Biochemist: The target is a YdhG-like domain-containing protein from unclassified Bacteroidota: MLGKYNHVDEYMQHLPSWMQPVFNQVRMLLLTFPEVTEKIRYNTPFYDCNGKMMIYFTVFQKTKLVLGFCNGYLLTDDVGILLHNQKQKYIRHWEFMHGAFIQDELLVQYIQQAINVSIHLQQTKHERKTR

The starting nanobody, numbered sequentially along its chain, is: EVQLVESGGGVVQPGGSLRLSCAASGSDFSEYDLAWYRQAPGKQRELVALIIGEDIIMSADSVKGRFTISRVNAKDTVYLQMNSLRPEDTALYYCYMKYEEDDIEEEYWGQGTLVTVSS

This is the structural model for those sequences.
């Protein structure tokens, strides 16, 4: 959903109806963290950690609500919830399908990990220069 | 000075394919968000596809499954592979790149390359 929305609330209202409560619940969890700020980039909700991109929402074929972790490759994923698109080196996805049950405690653990990773990377200066 | 040069536009029949290229000079391409926008006659410019940072990829609903954006940082080049082209894809296609870090924000536009899809 590109090029249409000025606010995250407007973005949510254009999601398929079943996605709206899932989106809102995940969004509320994200916003409980003081390090997290919400921002629209390219008509897409982003959740930055101290000003750096960390987490975002997208939709796949109107059948999946997707939570993207920008540095997902650094997260510990013992339960195997994060998915990896082979064309994406760093990003991992948490997908919600119709009828999804949201495990708040698990989601909070992953968000906290993402915050910790983001802060660590910001402090140690990135060396992601590759040719 | 950063310059963006698009190429690969042309006339193609419905159902055909084209690959657009955009080469950057004067900057390290790897640090930029990259996008293709398009503007059809009488319409507002719209985002077609983008890569945010290294590998966050997004595209407009109208082109999903048909258009693929990619980048080759070693060549300072971004591509748009357009398949299953339709007459409504006819537009001037613009390369776009944006750098945003802390207090620095830079954005650049190409001059555009014309794609015409007609029977």
């Amino acid at each position: 959903m590109l090029g249409k929305y000025n606010h995250v609330d407007e973005y949510m209202q254009h999601l398929p109806s079943w996605m709206q409560p899932v989106f809102n619940q995940v969004r509320m969890l994200l916003l409980t963290f003081p390090e997290v700020t919400e921002k629209i980039r390219y008509n897409t909700p982003f959740y930055d950690c101290n000003g750096k991109m960390m987490i975002y929402f997208t939709v796949f074929q109107k059948t999946k609500l997707v939570l993207g972790f920008c540095n997902g490759y650094l997260l510990t994923d013992d339960v195997g919830i994060l998915l990896h698109n082979q064309k994406q080196k760093y990003i991992r996805h948490w997908e919600f399908m119709h009828g999804a049950f949201i495990q708040d405690e698990l989601l909070v653990q992953y968000i906290q990990q993402a915050i910790n990773v983001s802060i660590h990377l910001q402090q140690t200066k990135h060396e992601r220069k590759t040719r | 000075e950063v310059q963006l040069v698009e190429s690969g536009g042309g006339v193609v029949q419905p159902g055909g394919s084209l690959r657009l290229s955009c080469a950057a000079s004067g900057s390290d391409f790897s640090e930029y968000d990259l996008a293709w926008y398009r503007q059809a006659p009488g319409k507002q410019r719209e985002l077609v596809a983008l890569i945010i940072g290294e590998d966050i990829i997004m595209s407009a609903d109208s082109v999903k499954g048909r258009f693929t954006i990619s980048r080759v940082n070693a060549k300072d080049t971004v591509y748009l592979q357009m398949n299953s082209l339709r007459p409504e894809d006819t537009a001037l296609y613009y390369c776009y790149m944006k750098y945003e870090e802390d207090d620095i924000e830079e954005e650049y536009w190409g001059q555009g390359t014309l794609v015409t899809v007609s029977s």

Structural biologist: All structures and outcomes here come from computation rather than laboratory measurement.

Biochemist: The first round is M58L+K98V. What do the original residues touch?

Structural biologist: Met58 in CDR2 lies against the target's Thr44, Phe46 and Tyr56, while Lys98 in CDR3 grazes target Tyr42. Computed binding goes up, so this becomes the parent sequence. The pose shifts: Leu58 retains only Thr44, Val98 settles against Tyr42, and CDR3 rearranges its salt bridges. A nonpolar side chain may suit the Tyr42 ring better than lysine, but the two substitutions cannot be separated.

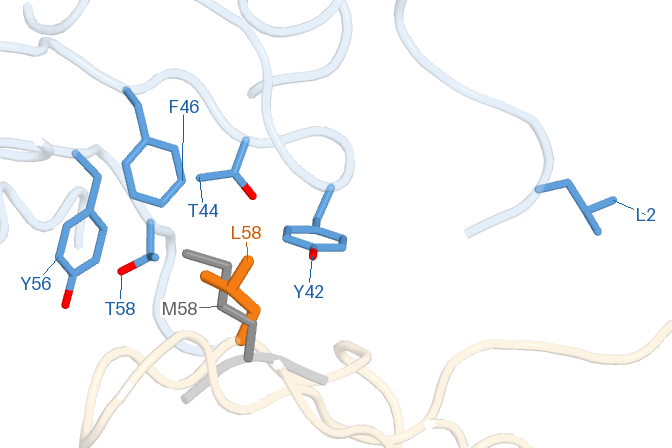
M58L near target Thr44, Phe46 and Tyr56, with the old side chain gray, the new one orange and target residues blue. Throughout, dashed lines are the polar contacts of just the one model drawn; the text goes by what most predictions agree on, which may be fewer bonds.

Biochemist: What about I56P+Y99K?

Structural biologist: Ile56 in CDR2 contacts the target's Phe46, Tyr56, Cys70 and Ile91; Tyr99 in CDR3 just brushes target Arg131. The variant is predicted to bind more tightly, and both substitutions carry forward. In another change of pose, Pro56 meets target Lys87 and makes a backbone hydrogen bond to Gln88, while the binder's Ile57 takes over Phe46 and Tyr56. Lys99 has no consistent partner. Proline restricts the backbone and may favor this arrangement.

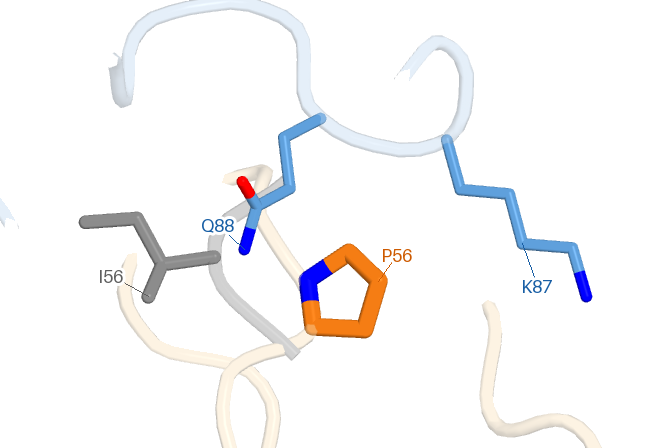
I56P beside target Lys87 and Gln88, with the old binder laid onto the new pose.

Biochemist: And I57Y+V98L?

Structural biologist: Ile57 rests on the target's Phe46, Tyr56 and Ile91, and Val98 now only skims target Tyr42. The predicted effect is strongly negative, so the parent sequence stands. Tyr57 hydrogen-bonds to target Thr58 instead of covering the hydrophobic patch, Leu98 contacts Tyr42, and the binder's Glu100 comes close to the like charge of target Asp48. Lost packing and repulsion could both contribute.

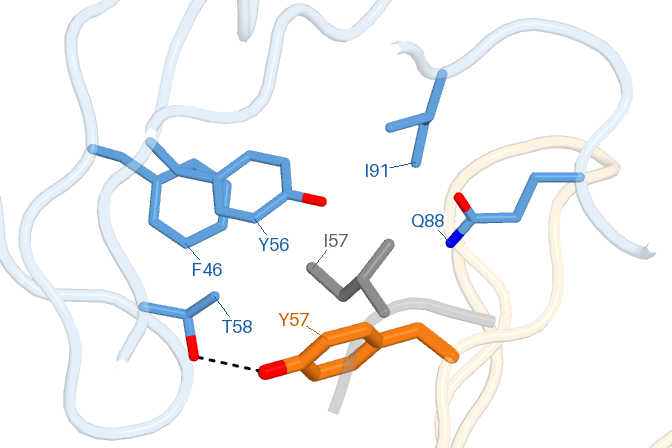
I57Y among target Phe46, Tyr56, Thr58 and Ile91.

Biochemist: How does E54D+I57Y fare?

Structural biologist: Glu54 in CDR2 makes marginal contact with target Tyr90, and Ile57 is on the same hydrophobic patch. Computed binding rises, giving a new parent sequence. This time Tyr57 spreads across the target's Phe46, Tyr56, Cys70 and Ile91, as a large ring can. Asp54 hardly reaches target Lys89 and Tyr90, and the binder's Leu58 gains target Tyr56. Tyrosine's value at 57 appears to depend on the accompanying residues.

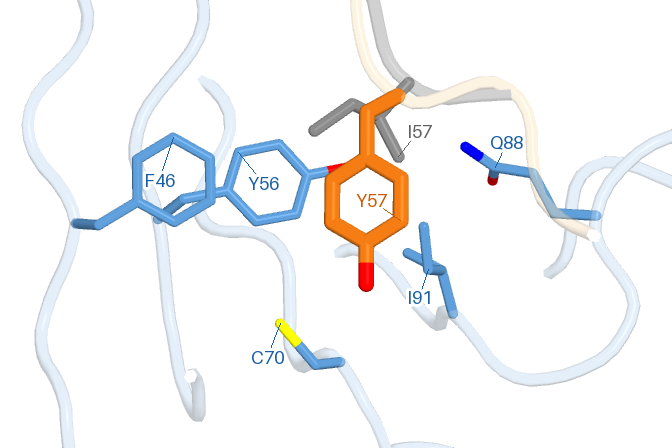
I57Y against target Phe46, Tyr56, Cys70 and Ile91.

Biochemist: What happens with I52R+D55G?

Structural biologist: Both are in CDR2. Ile52 touches target Met53, while Asp55 nestles against the target loop from Gln88 to Ile91, hydrogen-bonding to the backbone of Lys89, Tyr90 and Ile91. Computed binding falls sharply, and the pair is dropped. No reliable pose emerges. Glycine removes the carboxylate that holds the loop, and arginine brings charge to a nonpolar contact; either might be responsible.

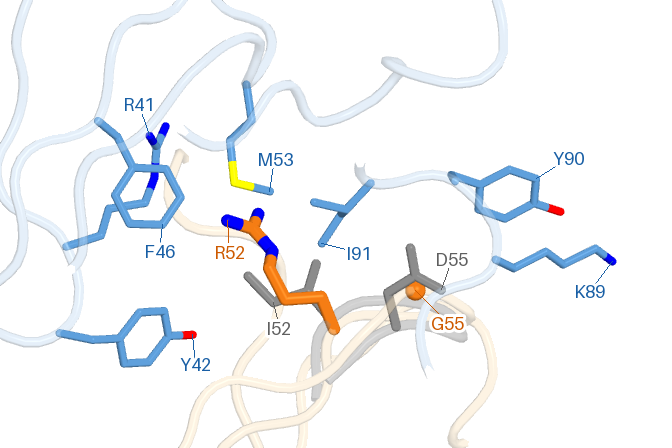
D55G and I52R near target Met53, Lys89, Tyr90 and Ile91, with the variant laid onto the earlier pose.

Biochemist: Next is Y57N+L58V.

Structural biologist: Tyr57 covers the patch around target Phe46, and Leu58 leans on target Thr44 and Tyr56. This variant is predicted to bind much more weakly and is set aside. Asn57 offers only a hydrogen bond to Tyr56, and Val58 makes no lasting contact. Both smaller side chains probably leave nonpolar surface uncovered.

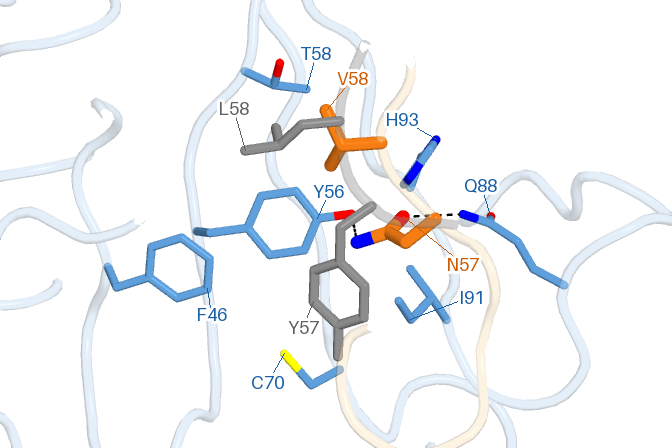
Y57N and L58V near target Phe46, Tyr56, Cys70 and Ile91.

Biochemist: What does P56S+D103E do?

Structural biologist: Pro56 sits against target Lys87 and Gln88, whereas Asp103 in CDR3 has no regular partner. The predicted effect is large and negative, leaving the parent sequence in place. The binder cannot be positioned with confidence. Serine may loosen a loop that proline keeps in shape, though Glu103 cannot be ruled out.

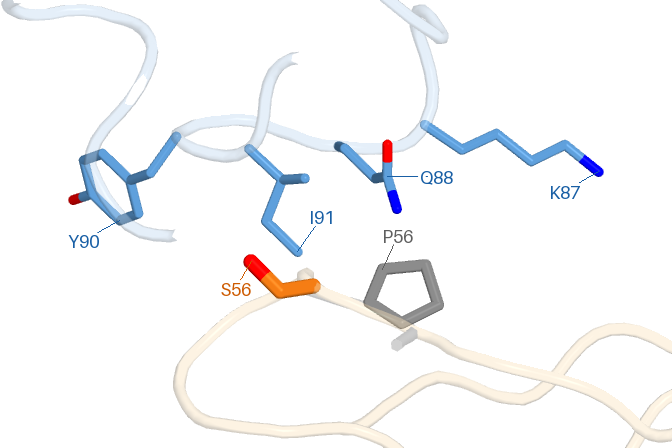
P56S near target Lys87 and Gln88, with the variant laid onto the earlier pose.

Biochemist: And D55H+E100I?

Structural biologist: Asp55 grips the backbone of the target's Lys89 to Ile91, and Glu100 in CDR3 forms salt bridges with target Lys39 and Arg41. Computed binding goes down steeply, so neither substitution stays. Again the pose is uncertain. Histidine is a bulky stand-in for a carboxylate and isoleucine cannot form salt bridges, so both polar anchors are probably lost together.

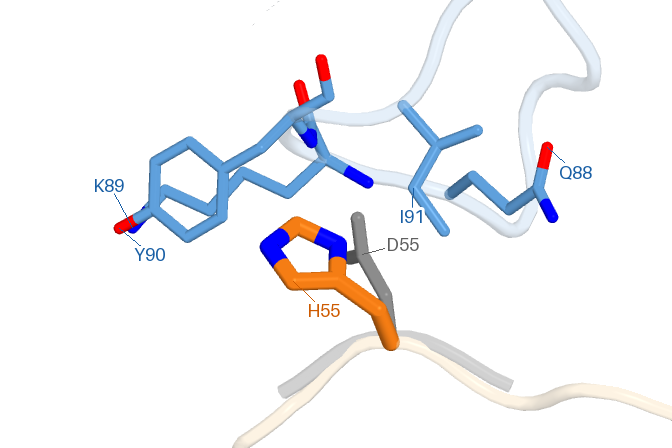
D55H beside target Gln88, Lys89, Tyr90 and Ile91, with the variant laid onto the earlier pose.

Biochemist: What about D54E+Y96R?

Structural biologist: Asp54 lightly touches target Lys89 and Tyr90, and Tyr96 in CDR3 grazes target Tyr42. Far weaker binding is predicted, and the parent sequence holds. Glu54 now lies against Tyr90 and Arg96 still only skims Tyr42, but the binder's Tyr57 loses target Cys70 and its Leu58 loses target Thr44 and Tyr56. Round three also combines Glu54 with Tyr57, so the shorter aspartate may help seat that ring, although neither round isolates this.

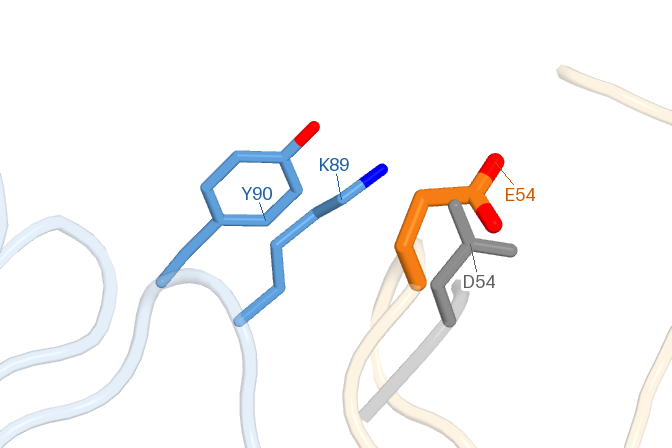
D54E next to target Lys89 and Tyr90.

Biochemist: How about P56T+E100D?

Structural biologist: Pro56 adjoins target Lys87 and Gln88, and Glu100 pairs with target Lys39 and Arg41. Computed binding drops a long way, and the variant is discarded. The pose moves: Thr56 occupies target Phe46 and Tyr56, and the binder's Tyr57 loses those residues and Cys70. Asp100 loses the salt bridges, perhaps because it is too short or because the binder has moved.

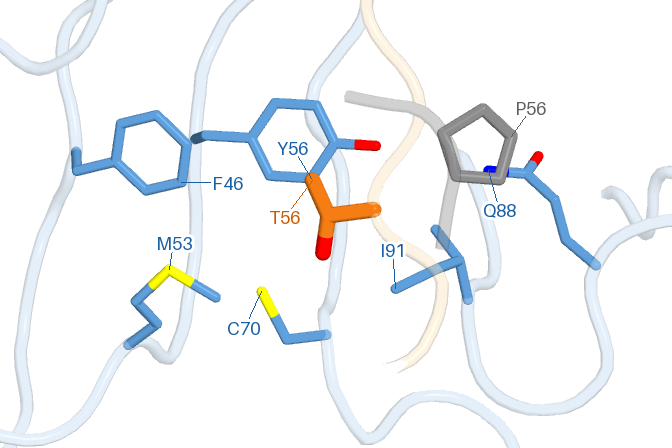
P56T near target Phe46 and Tyr56, with the old binder laid onto the new pose.

Biochemist: Then comes D33G+Y57G.

Structural biologist: Asp33 in CDR1 only brushes target Tyr42 at this stage, while Tyr57 spans target Phe46, Tyr56, Cys70 and Ile91. The predicted effect is heavily negative, so nothing carries forward. Gly33 remains marginal, and Gly57 makes just a backbone hydrogen bond to Tyr56. The binder's Ala35 and Leu47 gain contact with Tyr42, but that apparently cannot offset the missing ring.

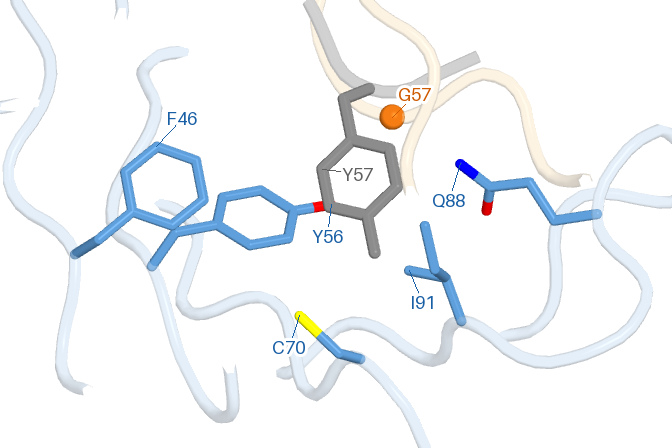
Y57G facing target Phe46, Tyr56, Cys70 and Ile91.

Biochemist: What does D33M+D54I give?

Structural biologist: Both aspartates touch the target only faintly, Asp33 at Tyr42 and Asp54 at Lys89 and Tyr90. The variant is predicted to bind far more weakly and is not kept. It has no dependable pose, which such slight contacts do not explain. Possibly a branched isoleucine distorts CDR2, or the lost negative charge matters on this lysine-rich surface.

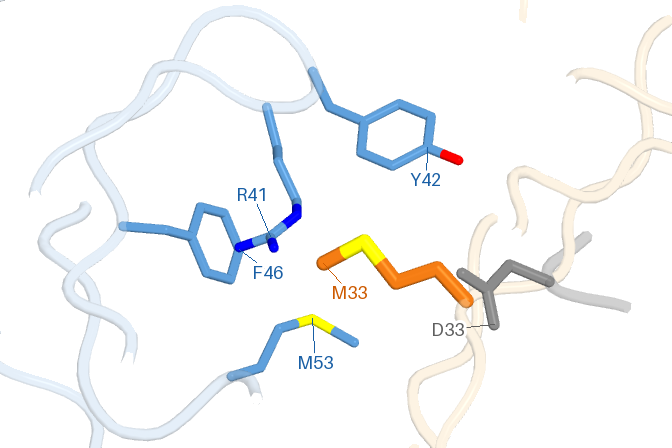
D33M near target Arg41 and Tyr42.

Biochemist: And V98L+E106D?

Structural biologist: Val98 is at the fringe of target Tyr42, and Glu106, also in CDR3, has no stable contact. The predicted effect is positive, making this the parent sequence. Leu98 reaches both Met1 and Tyr42 of the target, while Asp106 remains unengaged. The binder's Asp33 hydrogen-bonds to Tyr42, and its Asp61 to the backbone of target Gln61. Leucine's extra reach plausibly helps, but given its poor showing in round three, the credit belongs to the pair in this background.

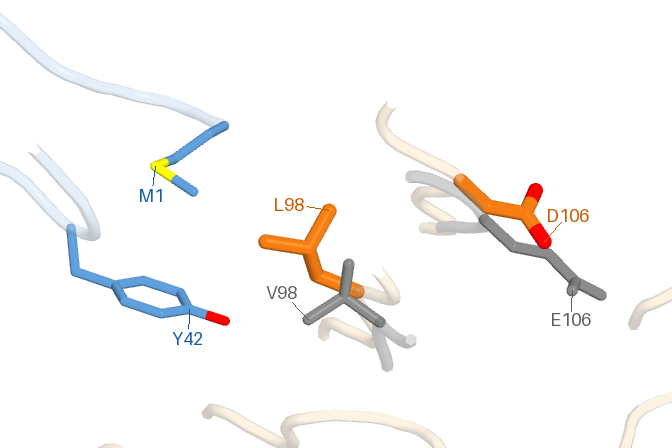
V98L and E106D, with target Met1 and Tyr42.

Biochemist: What happens with Y96M+E105F?

Structural biologist: In CDR3, Tyr96 now hydrogen-bonds to the backbone of target Met1, which Glu105 grazes. Computed binding goes down markedly, and the parent sequence is retained. Met96 only skims target Tyr42, and Phe105 finds no partner. The binder's Glu107 also loses Met1, and its Arg45 loses target Leu2. Without the tyrosine hydroxyl, the hold on the target's N-terminus may loosen.

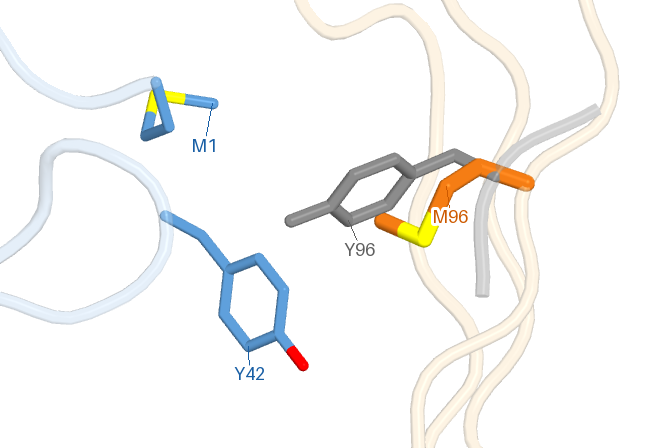
Y96M near target Met1 and Tyr42.

Biochemist: And L50F+I52F?

Structural biologist: In CDR2, Leu50 rests against target Tyr42 and Ile52 against target Met53. Much weaker binding is predicted, so both substitutions are rejected. No credible pose is found. The side chains remain hydrophobic, which suggests that one or both rings are too bulky.

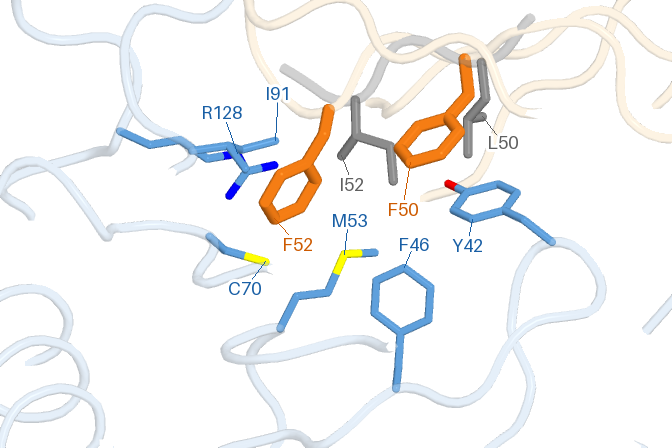
I52F and L50F near target Tyr42, Phe46 and Met53.

Biochemist: Which design comes out best overall?

Structural biologist: The one from round thirteen, which differs from the start by E54D+I56P+I57Y+M58L+K98L+Y99K+E106D. It has a confidently modelled interface and is predicted to bind far more tightly than the starting nanobody.

Its sequence is: EVQLVESGGGVVQPGGSLRLSCAASGSDFSEYDLAWYRQAPGKQRELVALIIGDDPYLSADSVKGRFTISRVNAKDTVYLQMNSLRPEDTALYYCYMLKEEDDIEDEYWGQGTLVTVSS

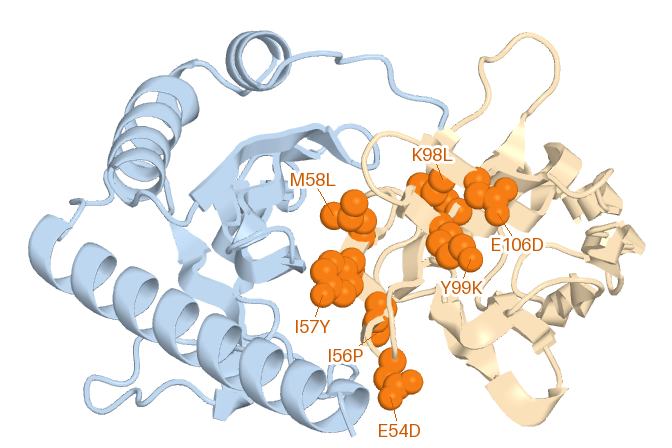
The final complex, with the target pale blue, the binder pale orange and side chains that differ from the start as orange spheres.

Biochemist: So what does this target want from a binder?

Structural biologist: The predictions favor an interface built around CDR2. That means aspartate at 55 to hydrogen-bond to the backbone of the target's Lys89 to Ile91, with a short acid at 54 and proline at 56 beside it. Position 57 needs a large hydrophobic side chain, best seen as tyrosine, over target Phe46, Tyr56, Cys70 and Ile91, supported by leucine at 58. Medium aliphatic residues suit 50 and 52.

Around that core, the binder's Asp33 and Leu98 engage target Tyr42, and its Glu100 pairs with target Lys39 and Arg41. Its Tyr96 and Glu107 hold the backbone of target Met1, while framework Tyr37, Arg45 and Trp109 surround target Leu2.

Since every round changes two residues, the warnings for individual positions are inferences. The predictions disfavor replacing Asp55, Pro56, Tyr96 or Glu100, shrinking the side chains at 57 and 58, making 33 and 54 hydrophobic, and putting rings or charge into the snug nonpolar site at 50 and 52.